The surface our binder covers is a stretch of beta strands edged by loops, where hydrophobic side chains lie among polar and charged ones. It belongs to a DUF1934 family protein from Lactococcus, possibly one domain of it, and the binder is a nanobody. Every structure here is computed, and so is every gain, loss or tie in binding.

Here is the target: MIKITIHNDIRIGTDKDSIHDVFFGEKKENSGKIILLYHNAADEKVLLKCDNKEVSMTRYTKPPTTMRFCTDKKTSFHYEGLGALSVLTKKLVINDKNNEVFLTYQLIQNTLKIGDYRMHVFWQEV

And here is the starting nanobody: EVQLVESGGGLVQTGDSLRLSCAASGSAVGFGIMAWFRQAPGKQRELVARVDVQGTTYYADFAKVRFTISRDTAKQTVYLQMSSLRPEDTAVYYCAVDGPNSQYWGQGTQVTVSS

Structure prediction before any mutation:
Amino acid sequence: MIKITIHNDIRIGTDKDSIHDVFFGEKKENSGKIILLYHNAADEKVLLKCDNKEVSMTRYTKPPTTMRFCTDKKTSFHYEGLGALSVLTKKLVINDKNNEVFLTYQLIQNTLKIGDYRMHVFWQEV
Amino acid sequence: EVQLVESGGGLVQTGDSLRLSCAASGSAVGFGIMAWFRQAPGKQRELVARVDVQGTTYYADFAKVRFTISRDTAKQTVYLQMSSLRPEDTAVYYCAVDGPNSQYWGQGTQVTVSS
């Protein structure tokens, strides 16, 4: 069983906040990729994948929603009926030896920056 | 911690209108996408309506004509105006906000529509 700690620092305009969550799940390694499988606060299954240059987080909503984080290109995701949200990943550090991932990114809808995000994911055997 | 507090539920008669409110804690919560969901007894929770920071809305088919979602971004508040209520609208209505780790939910507010 894996304890997964996720911390976010969020800035939208001049407003700042932090969100700290702890989840429990499983870790799998497959062909050099790390896969975390857990249920979030909404009891949604989440698949968080880390490889050499990319982190993806799939929430099993209906339909599933996937956010991809990679520094070499802008990515996007959708909510049904709403426009695409663009993810501009500024920094991505995957530190497998210390069981952690650091991300900084901006979320953009059309040309409007929604906010700035700093995410730290840490996991440990329990 | 993200907290959401719904209000405005109650017992009403068929044909009545009701306005639900939801206040979110914190000023920079999530991705700026807020929603209403509902759950009737013995059924799965279902999306009613969603609104983004630009005011773009999405409605489930059952809600398109009779319900209106709106938001006040200055107060971190989302509303659901319900009109022409029917007994099948009886449910617990939940406010939700999407964030980077999870979707976060309030405790819900009961809406009961009698014949």

Numbering runs sequentially along each chain, with no antibody scheme. Each mutant is built on and compared with the reference, our best design so far.

We begin with glycine 30 to leucine in CDR1 and aspartate 52 to tyrosine in CDR2, a mutant predicted to bind far more weakly. The leucine keeps a backbone hydrogen bond to target Tyr117 and adds packing on Ile10 and Ile19. The tyrosine stays against target Leu82 but loses aspartate's hydrogen bond to Gln109, and other CDR1 contacts fall away. Either substitution could be responsible.

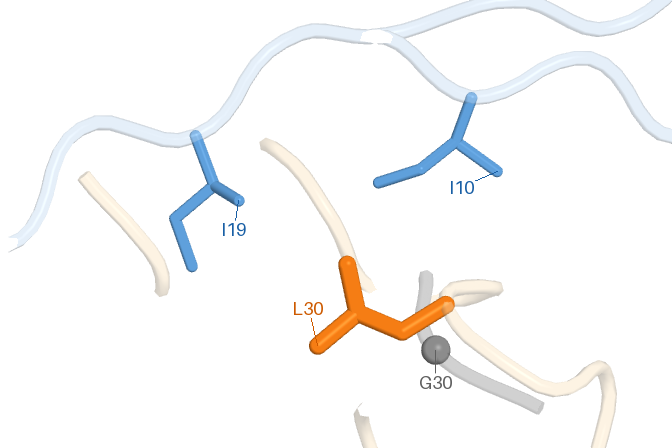
Glycine 30 to leucine beside target Ile10 and Ile19, with the old residue gray, the new one orange and the target blue. Throughout, dashed lines are the polar contacts of just the one model drawn; only those that persist from model to model count as bonds in the text.

Serine 27 to asparagine in CDR1, with glycine 99 to leucine in CDR3, comes out ahead in the prediction. Serine only packed on target Asp15; asparagine also hydrogen-bonds to the backbone of Lys16 and, through its own backbone, to Asp17. Position 99, which hardly reached the target, now makes backbone hydrogen bonds to Arg59 and Tyr79. The pose shifts too, so the credit cannot be divided. Both substitutions enter the reference.

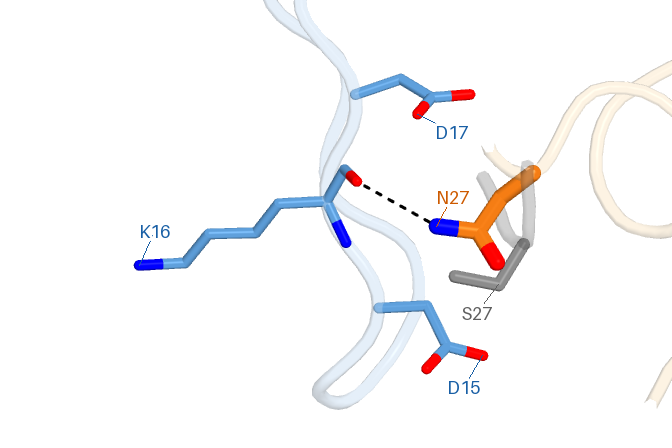
Serine 27 to asparagine, with target Asp15, Lys16 and Asp17.

Aspartate 52 to glycine plus asparagine 101 to leucine is computed to be unfavorable. Glycine gives up most of the contact with target Leu82. In CDR3, leucine trades a hydrogen bond to target Asn8 for wider packing on Met57, Met67, Phe69, Tyr105 and Met119. That hydrophobic pocket seems a natural home for leucine, yet the pair falls short.

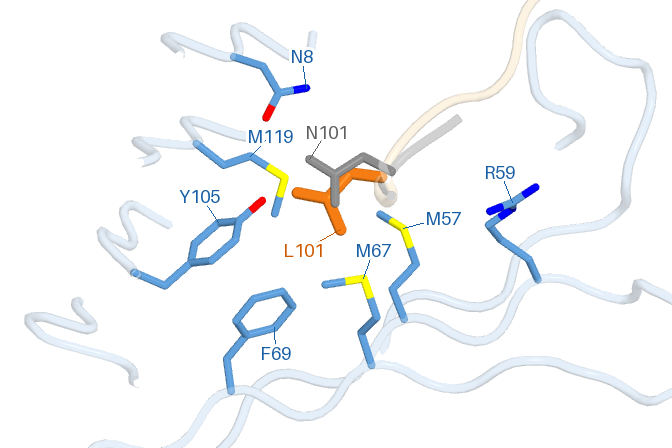
Asparagine 101 to leucine, with target Asn8, Met57, Met67, Phe69, Tyr105 and Met119.

Aspartate 52 to asparagine, by itself, gives a much poorer predicted binder. Aspartate packed on target Leu82, whereas asparagine finds no stable partner, and hydrogen bonds elsewhere to target His20, Gln109 and Arg59 disappear. The side chains are nearly the same size, so the charge may help organize the loop, though the contacts don't show how.

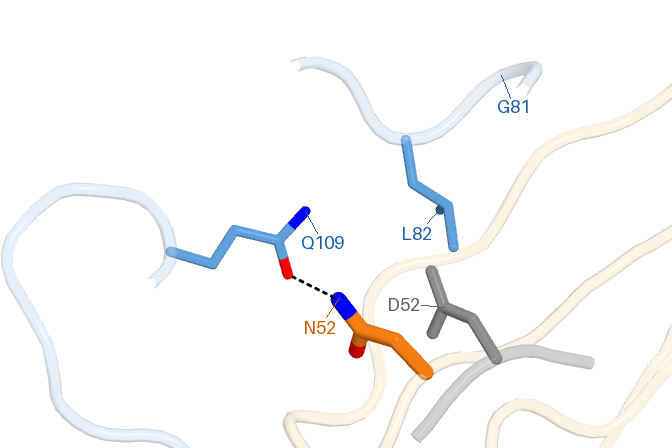
Aspartate 52 to asparagine, near target Gly81, Leu82 and Gln109.

With serine 102 to glutamate and tyrosine 104 to histidine, both in CDR3, the nanobody is predicted to bind more weakly. Serine only brushed target Asn40, Ala41 and Arg59; in a shifted pose, glutamate lies against Ile10, an unpromising partner for a charge. Histidine packs on target Ile19 and lacks tyrosine's hydrogen bond to Asp21.

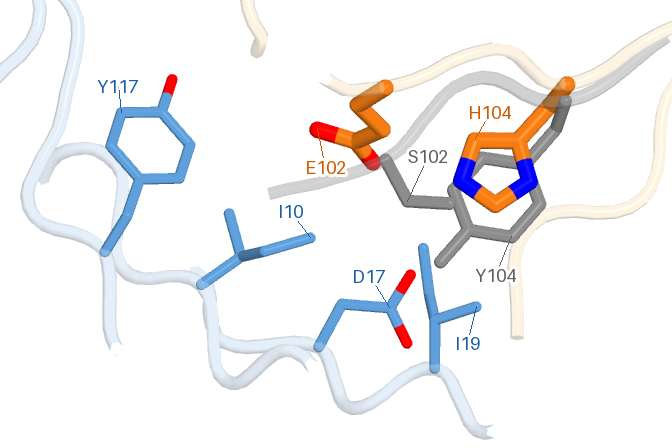
Serine 102 to glutamate and tyrosine 104 to histidine, with the old binder laid onto the new pose, near target Ile10, Asp17, Ile19 and Tyr117.

Aspartate 98 to tyrosine, also in CDR3, comes out far behind in the prediction. The aspartate forms a salt bridge with target Arg59 and both hydrogen-bonds to and packs on Tyr79. The mutant cannot be placed reliably on the target at all. A bulky, neutral ring cannot make that salt bridge, which suggests the aspartate is an anchor.

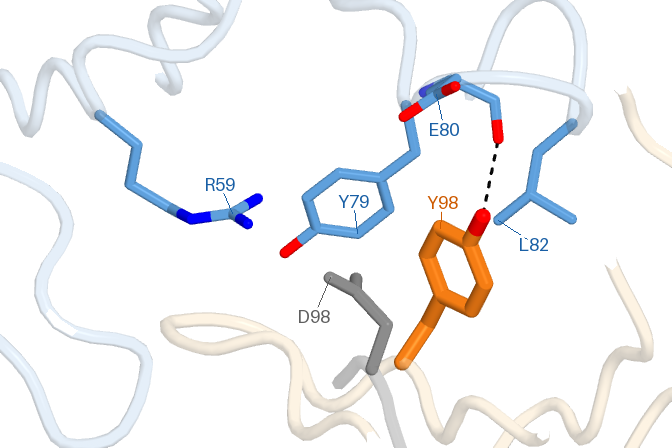
Aspartate 98 to tyrosine, with target Arg59, Tyr79, Glu80 and Leu82.

Now take phenylalanine 31 to tyrosine in CDR1, with serine 102 to asparagine: a poorer predicted binder. Tyrosine keeps the packing on target Ile10, Ile12, Asp15, Lys16 and Asp17, and adds hydrogen bonds to the backbone of the last three. Asparagine turns a glancing contact with target Asn40 into a hydrogen bond. The contacts don't explain the loss, but burying polar groups does carry a cost in shed water.

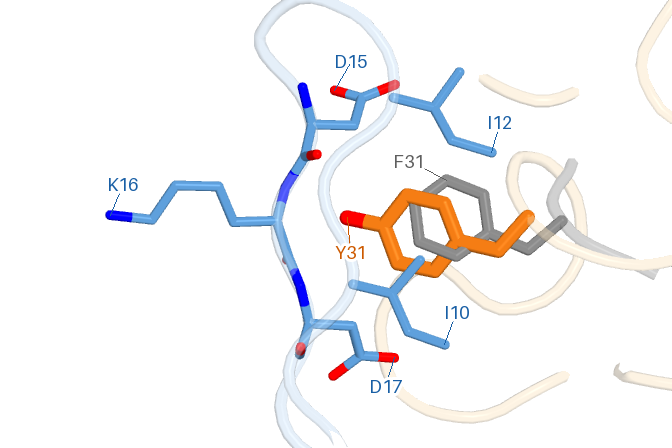
Phenylalanine 31 to tyrosine, among target Ile10, Ile12, Asp15, Lys16 and Asp17.

Alanine 28 to isoleucine in CDR1, together with glutamine 54 to leucine in CDR2, is computed to be favorable. Isoleucine, like alanine, only grazes target Asp17, and now Ile19 too. Leucine exchanges a hydrogen bond to target Gln109 for packing on Leu112, while the binder's Pro100 and Ser102 settle against target Tyr117 and Asn40. The hydrophobic match at 54 is a plausible cause, though it is not tested alone. This becomes the reference.

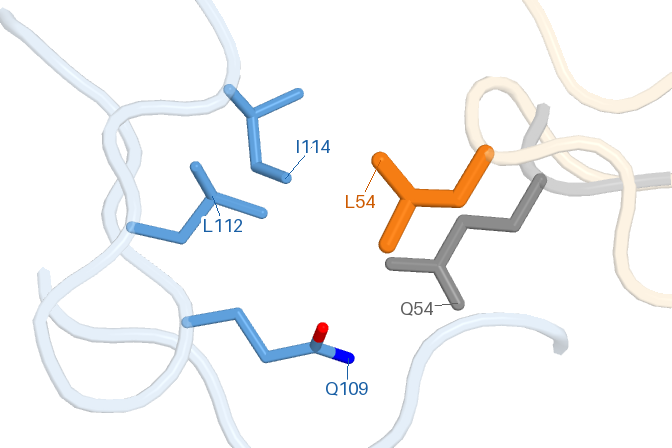
Glutamine 54 to leucine, beside target Gln109, Leu112 and Ile114.

Glycine 26 to tyrosine, in CDR1, is predicted to bind more weakly. The ring packs on target Asp17, which glycine scarcely reached, and the other contacts hold. Perhaps the loop needs glycine's flexibility, or covering a carboxylate costs more than it returns.

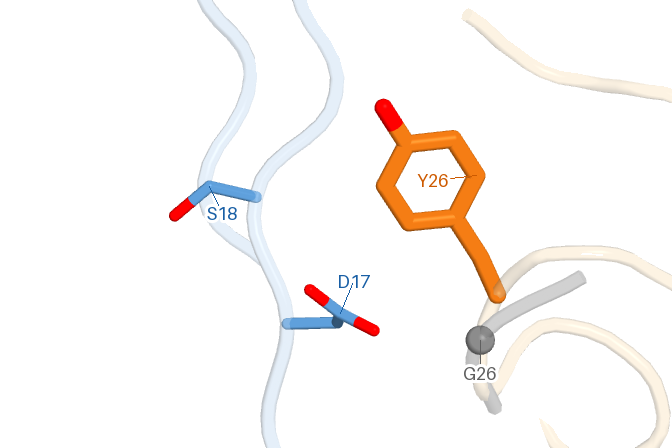
Glycine 26 to tyrosine, near target Asp17 and Ser18.

For leucine 99 to proline with tyrosine 104 to phenylalanine, the computed effect is strongly unfavorable. No dependable pose emerges. In the reference, the leucine's backbone hydrogen-bonds to target Arg59 and Tyr79, and the tyrosine to Asp21. Proline has no backbone amide hydrogen and phenylalanine no hydroxyl, so either could undo the CDR3 network.

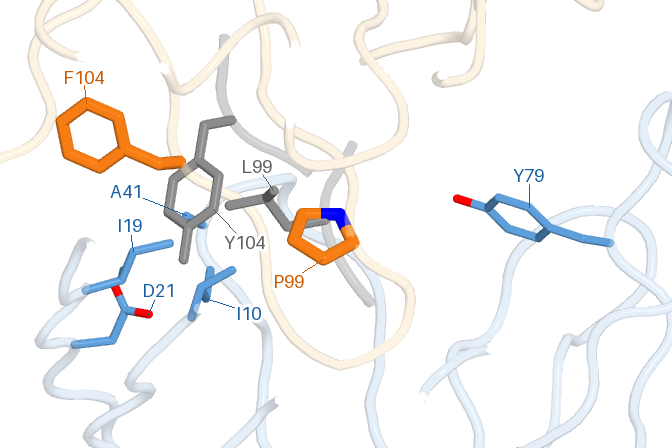
Leucine 99 to proline and tyrosine 104 to phenylalanine, with target Ile10, Ile19, Asp21, Ala41 and Tyr79.

Asparagine 27 to tyrosine and isoleucine 33 to leucine, both in CDR1, make a far poorer predicted binder. Tyrosine loses the hydrogen bonds to target Lys16 and Asp17 and makes only faint contact. Isoleucine spanned target Tyr79, Gly81 and Leu82, but leucine reaches only Tyr79. The same atoms, branched differently, seem to fit less well, although both losses may contribute.

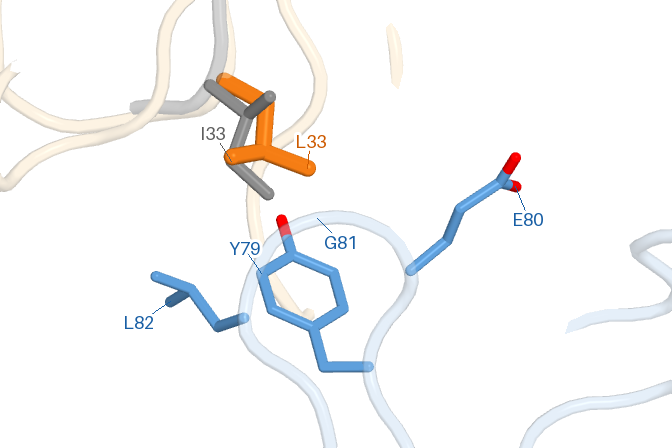
Isoleucine 33 to leucine, beside target Tyr79, Glu80, Gly81 and Leu82.

Asparagine 101 to valine with serine 102 to isoleucine falls far behind in the prediction. Valine leaves target Asn8 for Met57 and Met67. Isoleucine abandons serine's hydrogen bonds to target Asn40 and the Ala41 backbone, and packs on Asn8, Ile10 and Ile19. The pose shifts, suggesting that these hydrophobic contacts come at the expense of the existing fit.

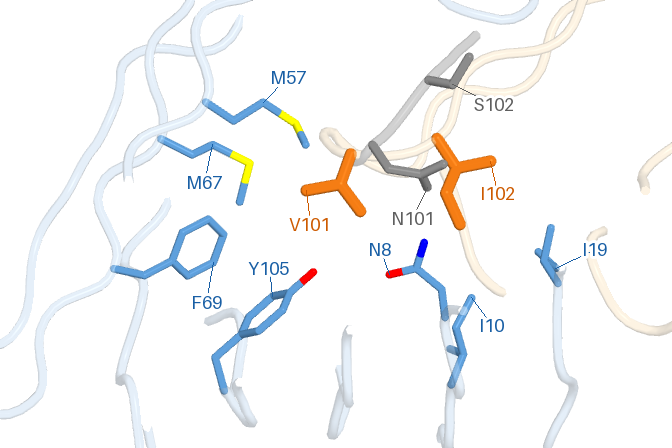
Asparagine 101 to valine and serine 102 to isoleucine, with target Asn8, Ile10, Ile19, Met57 and Met67.

Serine 102 to phenylalanine, on its own, is predicted to bind much more weakly. It too swaps the hydrogen bonds at target Asn40 and Ala41 for packing on Asn8, Ile10 and Ile19, and the binder's Asn27 loses its bonds to target Lys16 and Asp17. Here we can assign the loss to position 102, which appears to suit a small polar residue.

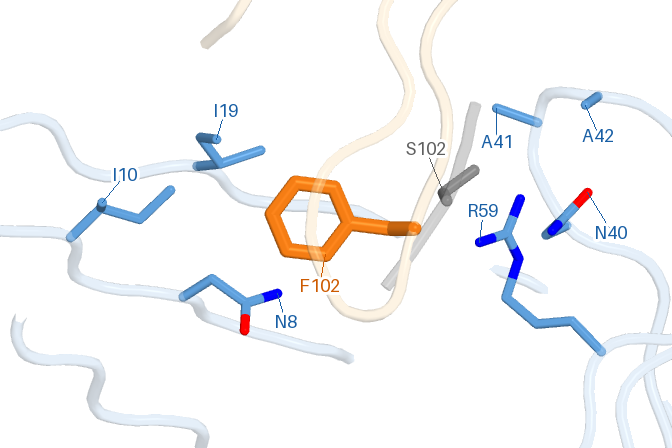
Serine 102 to phenylalanine, with target Asn8, Ile10, Ile19, Asn40 and Ala41.

Glutamine 103 to leucine, in CDR3, is computed to be unfavorable. The backbone hydrogen bond to target Ala42 survives, and leucine adds packing there. However, the binder's Ile33 and Arg50 both lose touch with target Gly81, so the local gain may unsettle another part of the interface.

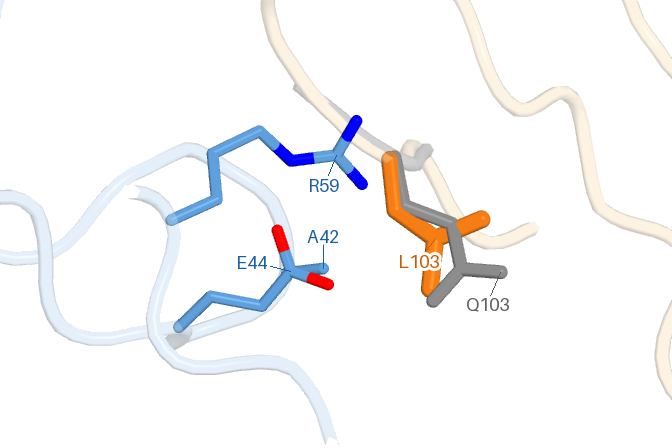
Glutamine 103 to leucine, near target Ala42, Glu44 and Arg59.

Asparagine 101 to aspartate yields a poorer predicted binder. Asparagine packed on target Asn8; aspartate hydrogen-bonds to it and touches Met57, but also brings its negative charge close to Asp21. That repulsion probably outweighs the new bond.

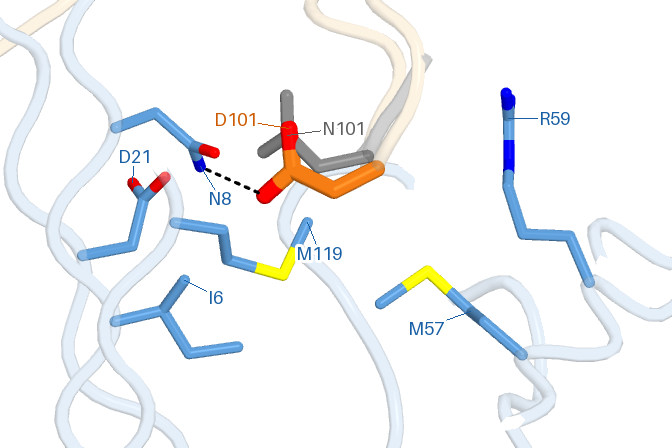
Asparagine 101 to aspartate, with target Asn8, Asp21, Met57 and Arg59.

Asparagine 101 to arginine, paired with serine 102 to threonine, comes out far behind in the prediction. Arginine keeps the packing on target Asn8 and adds a hydrogen bond, but forms no salt bridge with Asp21. Threonine holds on to target Asn40 and loses the bond to the Ala41 backbone. Both are larger than what they replace, so crowding may be involved.

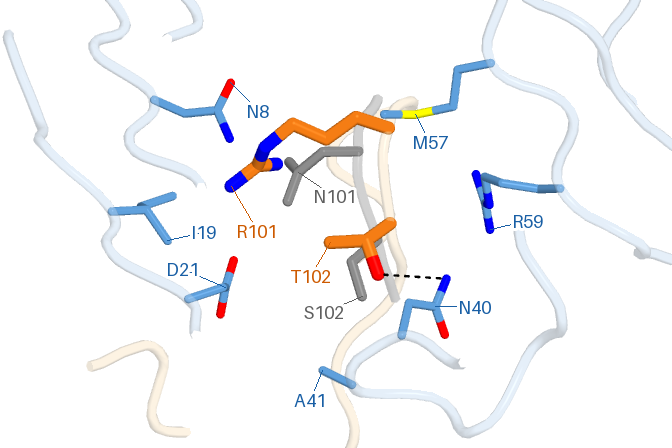
Asparagine 101 to arginine and serine 102 to threonine, with target Asn8, Asp21, Asn40 and Ala41.

Arginine 50 to leucine in CDR2, with tyrosine 104 to isoleucine, is computed to be highly unfavorable. Arginine packed on target Gly81, and tyrosine lay on Ala41 while hydrogen-bonding to Asp21. The mutant has no trustworthy pose to inspect. Every mutant lacking the binder's Tyr104 fares worse, hinting that its hydroxyl matters, but each carries a second substitution.

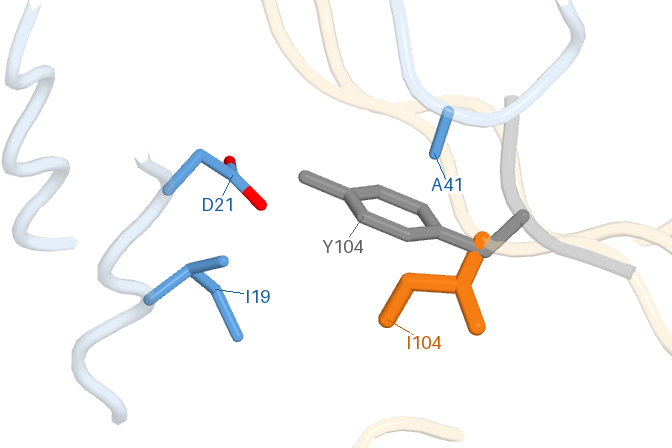
Tyrosine 104 to isoleucine, with target Ile19, Asp21 and Ala41.

Phenylalanine 31 to leucine is predicted to bind more tightly. Leucine packs on the same target residues as the ring did: Ile10, Ile12, Asp15, Lys16 and Asp17. The binder's Val53 now reaches target Ile12, while its Pro100 loses Leu107. The smaller side chain may let CDR2 close in. We keep this substitution.

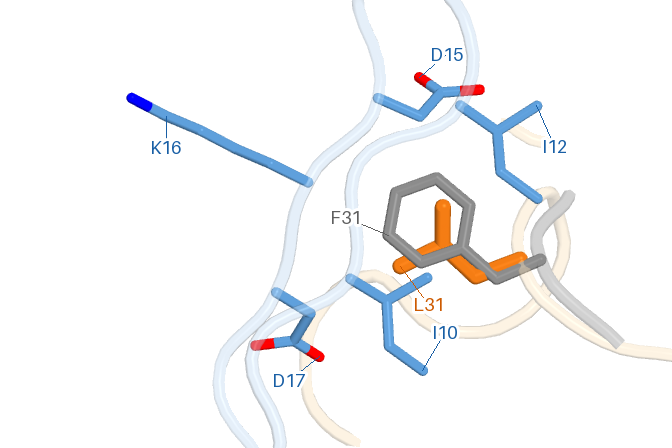
Phenylalanine 31 to leucine, among target Ile10, Ile12, Asp15, Lys16 and Asp17.

That mutant is our best design overall, a far better predicted binder than the start, with a confidently modelled interface. It carries serine 27 to asparagine, alanine 28 to isoleucine, phenylalanine 31 to leucine, glutamine 54 to leucine and glycine 99 to leucine.

Here is its sequence: EVQLVESGGGLVQTGDSLRLSCAASGNIVGLGIMAWFRQAPGKQRELVARVDVLGTTYYADFAKVRFTISRDTAKQTVYLQMSSLRPEDTAVYYCAVDLPNSQYWGQGTQVTVSS

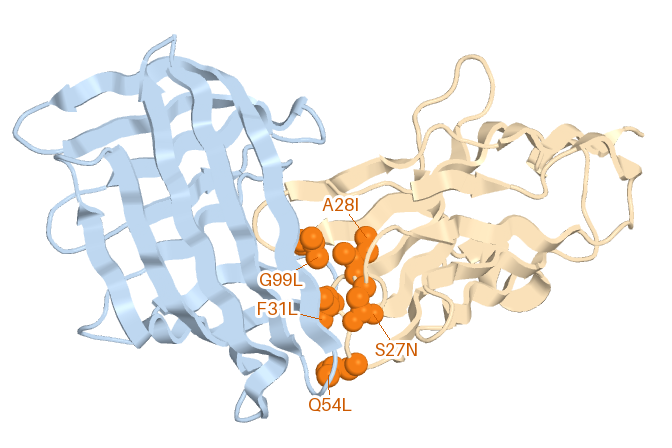
The final complex, with the target pale blue, the binder pale orange and the side chains that differ from the start as orange spheres.

So what does this target want? The predictions favor a polar core in the binder's CDR3: Asp98 against target Arg59 and Tyr79, backbone hydrogen bonds from Leu99 to the same pair, neutral Asn101 at target Asn8, small Ser102 at target Asn40 and Ala41, and Tyr104 reaching target Asp21.

Around that core, they favor medium-sized aliphatic side chains: the binder's Leu31 on target Ile10 and Ile12, its Ile33 on target Tyr79, Gly81 and Leu82, and its Leu54 on target Leu112 and Ile114. They also favor the binder's Asn27 bonding to the strand at target Lys16 and Asp17, and keeping its Gly26, Asp52 and Gln103. Of the substitutions we keep, only Leu31 is tested alone.

They disfavor removing the binder's negative charge at 52 or 98, adding one at 101, enlarging 102, and trading CDR3's hydrogen bonds for hydrophobic bulk. On this surface, extra contacts often accompany weaker predicted binding, so judge each new one by what it displaces.